Designing a helical minibinder against a TNase-like protein from Tetrabaena socialis

The starting design was a 94-residue minibinder that laid its third helix across strands and loops of the target, a TNase-like domain-containing protein from Tetrabaena socialis. Its fourth helix reached an acidic loop. All structures and binding effects described here were computed and, however plausible, were not measured.

Target sequence: MDPSAWTAWTTSTTPHFSVADLRCWARLLDVHDGDTIAVAAEVLPGHTYQLRIRLAGIDAPEMSRVNVSAEDARRRLVGLLAPTVQVNTTAHMTRGEMQRALQADVNLVFIKCMQMDKYGRVLAHVARGPDEEHVQDILLREGHARAYDGGTRIS

Starting binder sequence: SEEEARRRREERIRLMRRILRSVRRAFEGNPEFLEKMEKLLEEIERLIERIFESGDYSAEAYRKIYSHFQILYAAVYERLPEEVREQFREFFRS

Backbone model:
């Protein structure tokens, strides 16, 4: 191995790890609330990782409380992304119940990744397929979320 | 009505079978790719037969078929003509 191959990698020439611009099908693993999910995605060829996805551009009610309950937003997101899951309209599904329900059958989503946030979530647009409407736009239109415009993206 | 429900089930089965035929036709020139998909296509065919021949109209049976069609679509969508992509979207809407 030629040692000089390594000398090109410096802090100024080597980018931080990022999944930005990743566009792929992913398996839905969990729905935490109306704007945060977990997926399994092949980030590198042959290598599948769990990603915590934050739905870009919206803020779900638990964070904003604007005329939409957190449970209603979460249930609607499940209905959009996981047609195999029966949503209980009157009872909260625990995290374990949600994960077990999503393990029973495969539910796929299409993710269009942006940058990671400081909490380790991947900001992304999420759809039911590459040509389908982003679920963010559906949630906004139906009143389950509001536009997230409170952050200046200065970094 | 009972007759409308039977008609809708039959229409859905016809659509599912048309999609499978369209996928096989779209990849006739790529038998290596079809070989990779063989188990998935066979499992979908068994699920359709379960509904049609055994009368299993359960929500569970339908959910499994839906899930398998998503898996198939994810595997093939980039290589499909638009007409076949629309058949998949029609199925997902039903």
């Amino acid at each position: 191995m030629d040692p000089s191959a390594w000398t090109a990698w410096t802090t100024s020439t080597t980018p931080h790890f990022s999944v930005a611009d990743l566009r792929c099908w992913a398996r839905l693993l969990d729905v935490h609330d109306g704007d945060t999910i977990a997926v399994a995605a092949e980030v590198l060829p042959g290598h599948t990782y769990q990603l915590r996805i934050r739905l870009a551009g919206i803020d779900a009610p638990e964070m904003s409380r604007v005329n939409v309950s957190a449970e209603d937003a979460r249930r609607r997101l499940v209905g959009l992304l996981a047609p195999t899951v029966q949503v209980n309209t009157t009872a909260h599904m625990t995290r374990g119940e949600m994960q077990r329900a999503l393990q029973a059958d495969v539910n796929l989503v299409f993710i269009k990744c942006m940058q990671m946030d400081k909490y380790g979530r991947v900001l992304a647009h999420v759809a039911r397929g590459p040509d389908e409407e982003h679920v963010q736009d559906i949630l906004l239109r139906e009143g389950h979320a509001r536009a997230y415009d409170g952050g200046t993206r200065i970094s | 009505s009972e007759e409308e429900a039977r008609r809708r089930r039959e229409e859905r089965i016809r659509l599912m079978r048309r999609i499978l035929r369209s996928v096989r036709r779209a990849f006739e020139g790529n038998p290596e790719f079809l070989e990779k998909m063989e188990k998935l296509l066979e499992e979908i065919e068994r699920l359709i037969e379960r509904i049609f021949e055994s009368g299993d109209y359960s929500a569970e049976a339908y959910r499994k078929i839906y899930s398998h069609f998503q898996i198939l679509y994810a595997a093939v969508y980039e290589r499909l003509p638009e007409e076949v992509r629309e058949q998949f979207r029609e199925f997902f809407r039903s």

Along helix 3, binder residues R63, S67 and Q70 hydrogen-bonded to the backbone of target T84, V106 and L108, respectively. Binder Y66 lay against target P83, I71 against V106, Y73 and A74 against W25, and Y77 against P130. From helix 4, R85 and R89 formed salt bridges with target D131, which also had the like-charged binder E82 nearby.

The first design combined I71M and A74N and was a far poorer predicted binder than the start. Binder I71 and A74 had covered the hydrophobic target residues V106 and W25, and the variant could not be placed reliably. A polar asparagine may have suited the tryptophan face badly, though the flexible methionine could also have contributed.

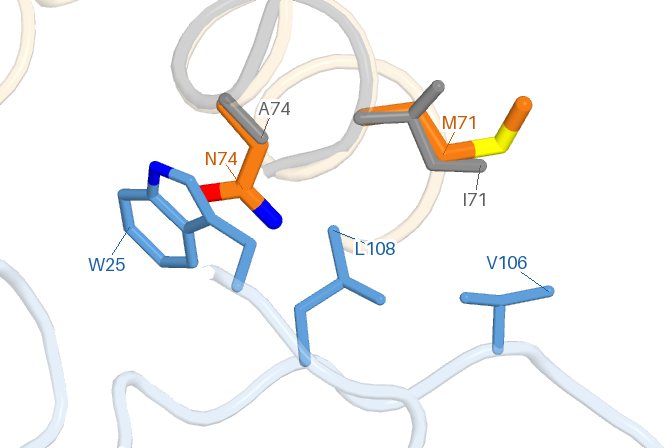
I71M and A74N are overlaid on the earlier pose near target W25, V106 and L108, with old side chains gray, new ones orange and target residues blue. In every panel, a dashed line is a polar contact in that particular model; the text follows the consensus of the predictions, so the two can differ.

R18E, S67R, I71R and A74P together also gave a much poorer predicted binder. Binder R18 had no lasting target contact, but S67 and I71 had held target V106, and A74 had met W25. No dependable complex emerged. Proline tends to break helices and the long arginines may have crowded the site, but these effects were not separated.

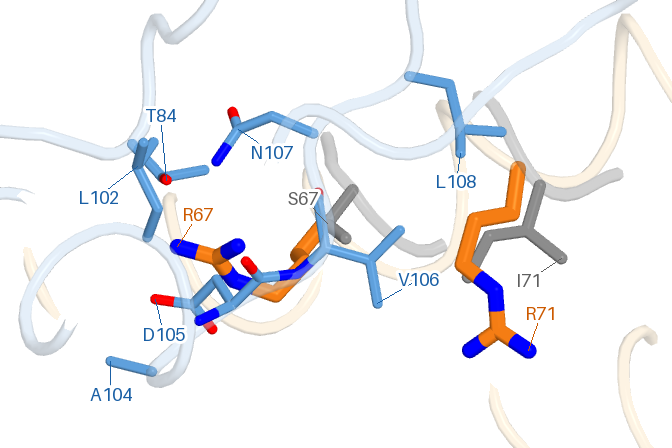
S67R and I71R are overlaid on the earlier pose near target D105, V106, N107 and L108.

With K64N, Y66G, Y73W and Y77L, all in helix 3, predicted binding fell far below that of the start. Binder K64 had only grazed target D105, whereas the tyrosines had rested on P83, W25 and P130. The variant's position was uncertain, perhaps because it lost aromatic rings that fit well against prolines, or because glycine loosened the helix.

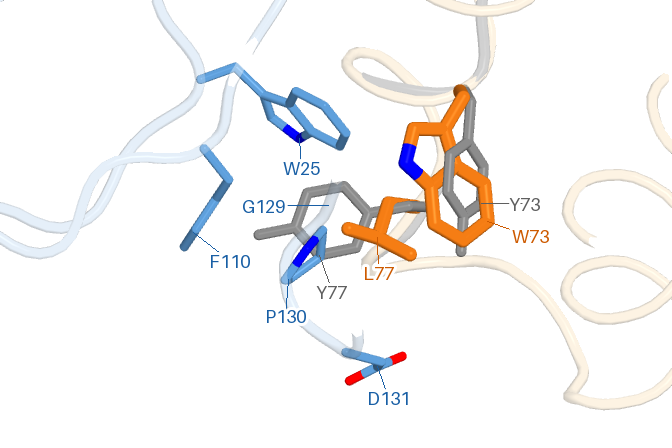
Y77L and Y73W are overlaid on the earlier pose near target W25, F110, P130 and D131.

The single replacement Q70D made a far poorer predicted binder. In the middle of helix 3, Q70 had both touched target L108 and hydrogen-bonded to its backbone. Aspartate is shorter, charged and unable to donate a side-chain hydrogen bond, any of which could explain why no convincing binding arrangement remained.

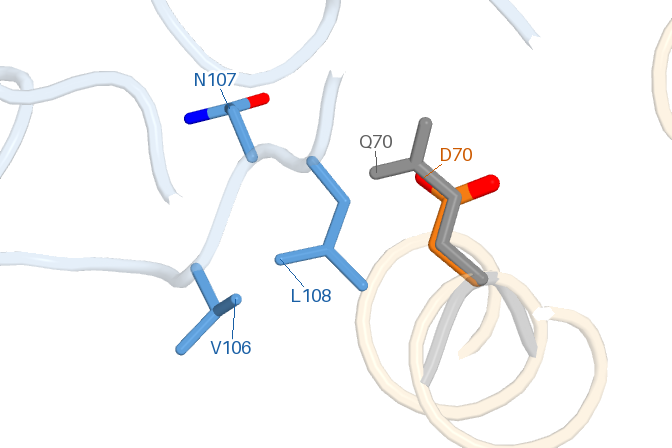
Q70D is overlaid on the earlier pose beside target V106, N107 and L108.

L15K and R21E, in helix 1, produced a better predicted binder, which became the best design so far. Neither position held a steady target contact before or after. Elsewhere, binder Q70 gained packing against target N107, and R89 added a salt bridge to E132. The benefit was presumably indirect and could not be assigned to either replacement.

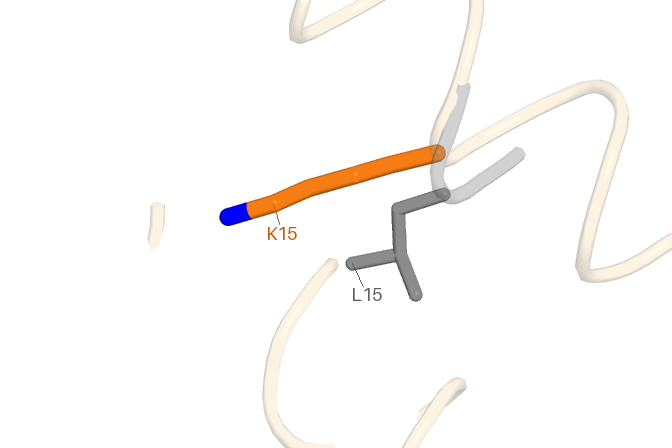
L15K is shown with no target residue close enough to draw.

Adding K64I, I71R, Y73F and R89K to that design yielded a much poorer predicted binder, with no reliable placement. Binder K64 had brushed target D105, I71 and Y73 had covered V106 and W25, and R89 had paired with D131 and E132. Putting a charge against V106 and shortening the reach toward the acidic loop were both possible causes.

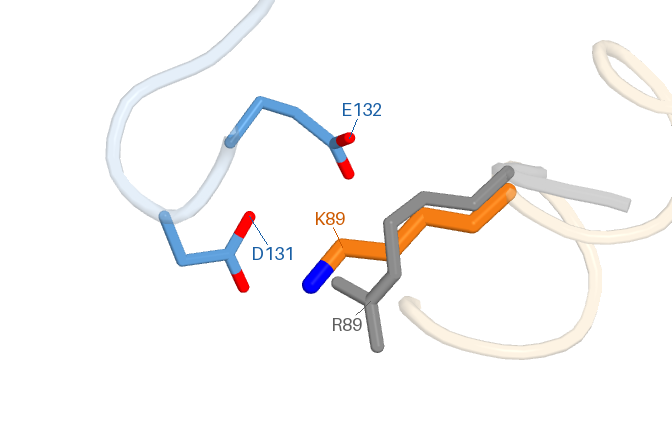
R89K is overlaid on the earlier pose beside target D131 and E132.

L47M, in helix 2, left predicted binding about the same and was not kept. Neither leucine nor methionine engaged the target consistently. The packing of binder Q70 on target N107 disappeared, which suggested that this contact mattered little.

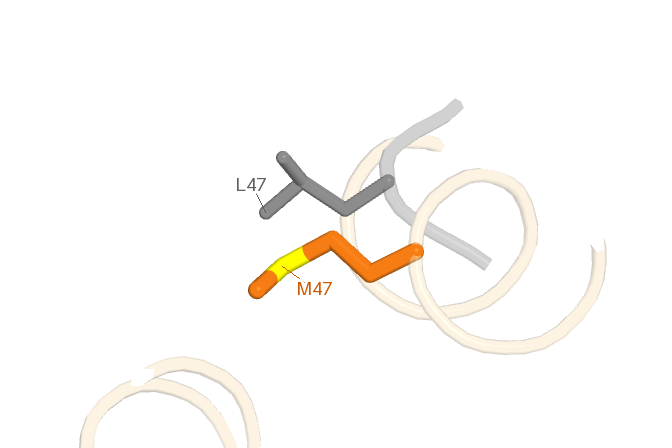
L47M is shown without target residues, none being near enough.

R89Y, in helix 4, was a far poorer predicted binder than the best design so far. The arginine had formed salt bridges with target D131 and E132 and lain against E132. With neutral tyrosine the complex became uncertain, suggesting that this loop needed a positively charged partner.

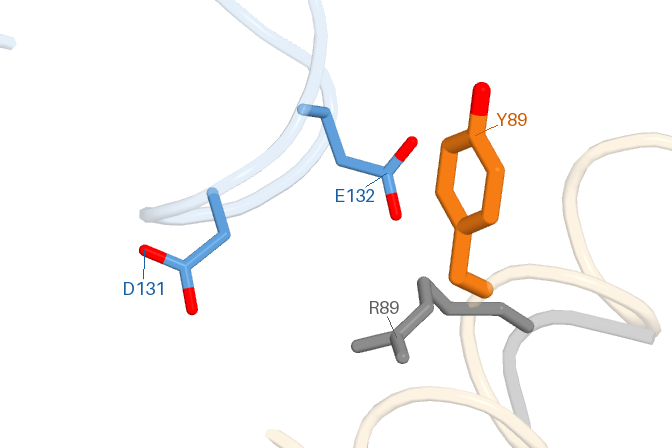
R89Y is shown with target D131 and E132.

Y77K likewise gave a much poorer predicted binder. In the best design so far, this helix 3 tyrosine nestled against target W25, P130 and D131 and hydrogen-bonded to D131. Lysine could in principle pair with the aspartate, yet no trustworthy fit resulted. Charge apparently could not substitute for the ring and its hydroxyl.

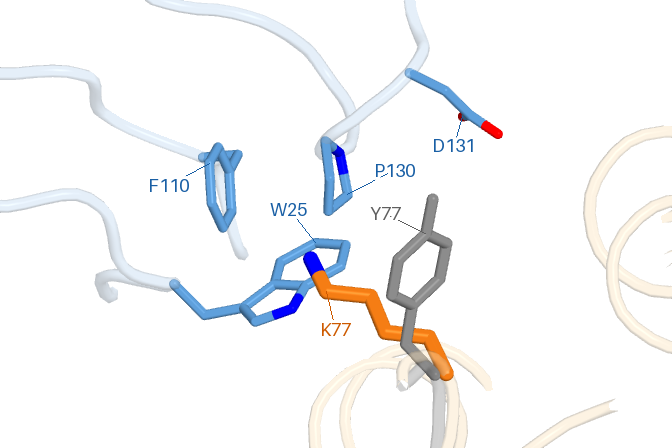
Y77K is overlaid on the earlier pose among target W25, F110, P130 and D131.

The design carrying A74V and Y77W was a poorer predicted binder and was set aside. Binder V74 kept the contact with target W25 and also reached L108. W77 retained only P130, losing W25 and both the packing and the hydrogen bond at D131, while binder Q70 lost target N107. The missing tyrosine hydroxyl may have mattered, although valine's extra bulk was never tested alone.

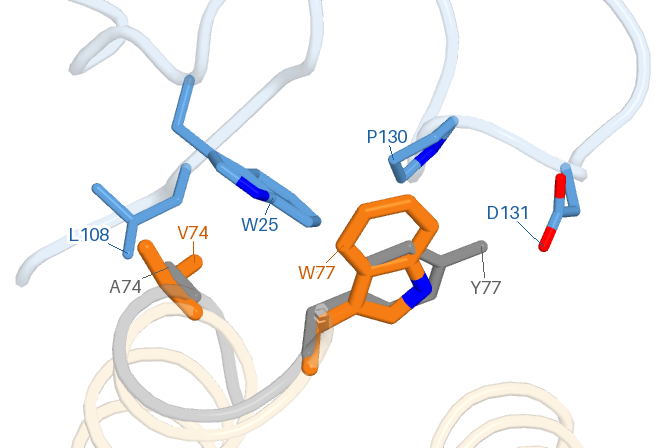
Y77W and A74V are shown with target W25, L108, P130 and D131.

E10K, in helix 1, made a better predicted binder and was carried forward with L15K and R21E. Position 10 had no persistent target contact with either side chain. Binder R89 gained packing on target D131, and Q70 lost its contact with N107. The charge reversal may have acted at a distance, but the contacts offered no clear explanation.

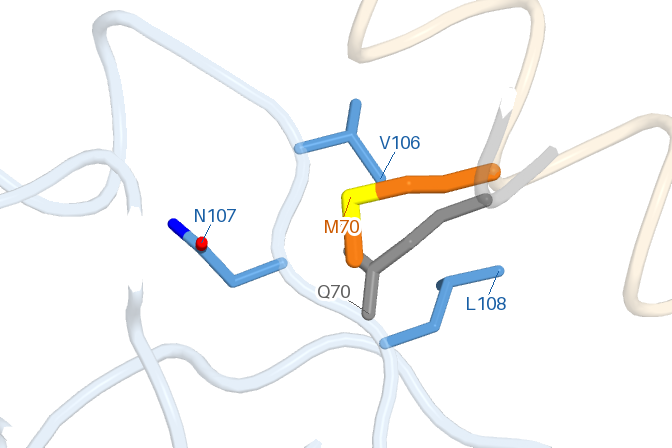
Q70M is shown with target V106, N107 and L108.



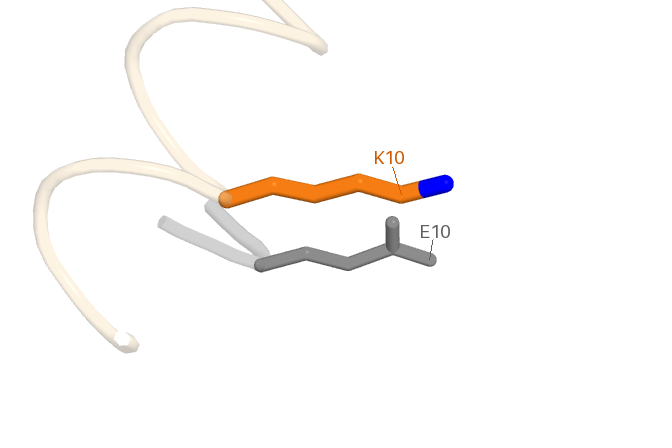
E10K is shown with no target residue within drawing range.

Building on this with V76N gave a better predicted binder again, and the replacement was kept. Although in helix 3, neither residue settled against the target. Binder R63 exchanged its hydrogen bond to the target T84 backbone for a salt bridge with D105, while K64 lost its own bridge to D105. Binder S67 and Y77 gained packing on target V106 and W25, respectively, and R89 lost its packing on D131. A small adjustment of the helix might account for this pattern.

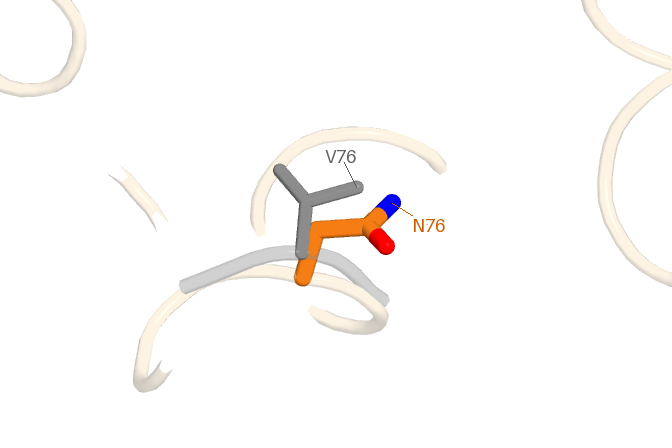
V76N is shown with no target residue near enough to appear.

E35R, E49D and F52E in helix 2, with H68K in helix 3, produced a far better predicted binder that became the best design so far. None of these positions contacted the target steadily, before or after. Elsewhere, binder Y62 came to rest on target T84, R63 packed against D105, and R93 formed a salt bridge with E132. The packing of S67 on V106 and of Y77 on W25 was lost. Firmer contact at both ends of the interface may have helped, but no single replacement could be credited.

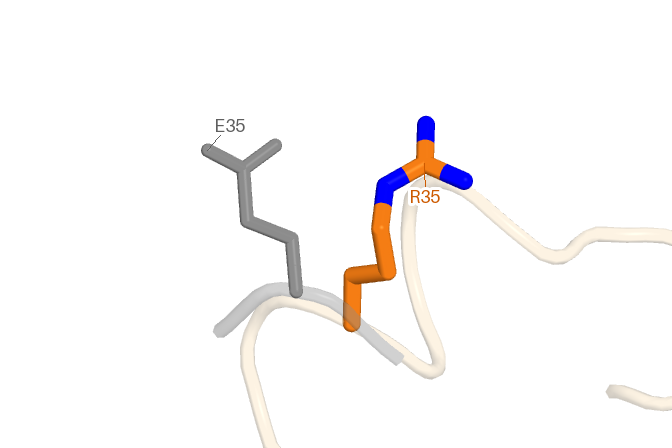
E35R is shown with the old binder overlaid on the new pose and no target residue close enough to draw.

N30E, in a binder loop, resulted in a poorer predicted binder and was dropped. Neither side chain had a stable target partner, and binder Y77 regained its packing on target W25, so the contacts did not explain the decline.

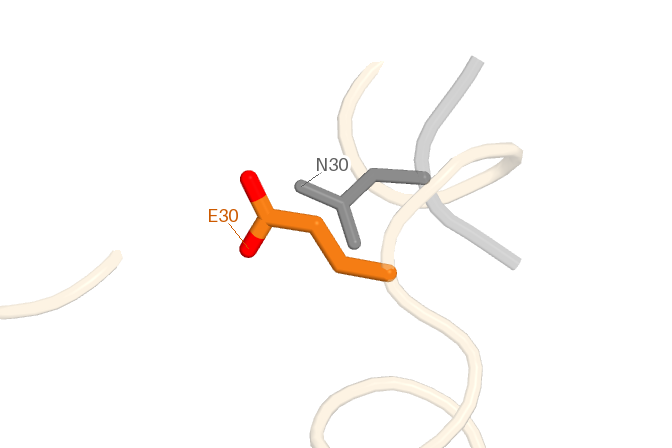
N30E is shown without target residues, as none lay close enough.

One other design, tried just before E10K on the design carrying L15K and R21E, combined R63K, Q70M, Y77F and R89V and was a far poorer predicted binder with no reliable placement. Those binder residues had made polar contacts with target T84, L108, D131 and E132, and their joint disruption was a plausible cause.

The best design overall carried E10K, L15K, R21E, E35R, E49D, F52E, H68K and V76N. It was a far better predicted binder than the start, with a confidently modelled interface.

Final binder sequence: SEEEARRRRKERIRKMRRILESVRRAFEGNPEFLRKMEKLLEEIERLIDRIEESGDYSAEAYRKIYSKFQILYAANYERLPEEVREQFREFFRS

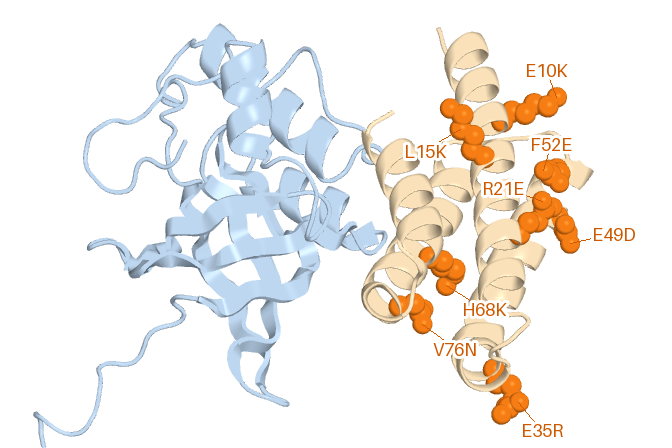
The final complex is shown with the target pale blue, the binder pale orange and side chains that differ from the start as orange spheres.

The predictions favored preserving the original binding face. The clearest cases were binder Q70, an amide reaching the target L108 backbone; Y77, a hydroxyl-bearing ring meeting P130 and D131; and R89, a long cation pairing with D131 and E132. Combined replacements gave weaker support for hydrophobic I71 on target V106, small A74 and aromatic Y73 on W25, and Y66 on P83. The final model also used binder S67 at the V106 backbone, Y62 and R63 around T84 and D105, R93 at E132, and a backbone hydrogen bond between F92 and target R128. The predictions disfavored aspartate at 70, lysine at 77, tyrosine at 89, and designs that put charge or helix-breaking residues into the hydrophobic contacts. Every predicted gain came from positions without steady target contacts, though such changes did not always help.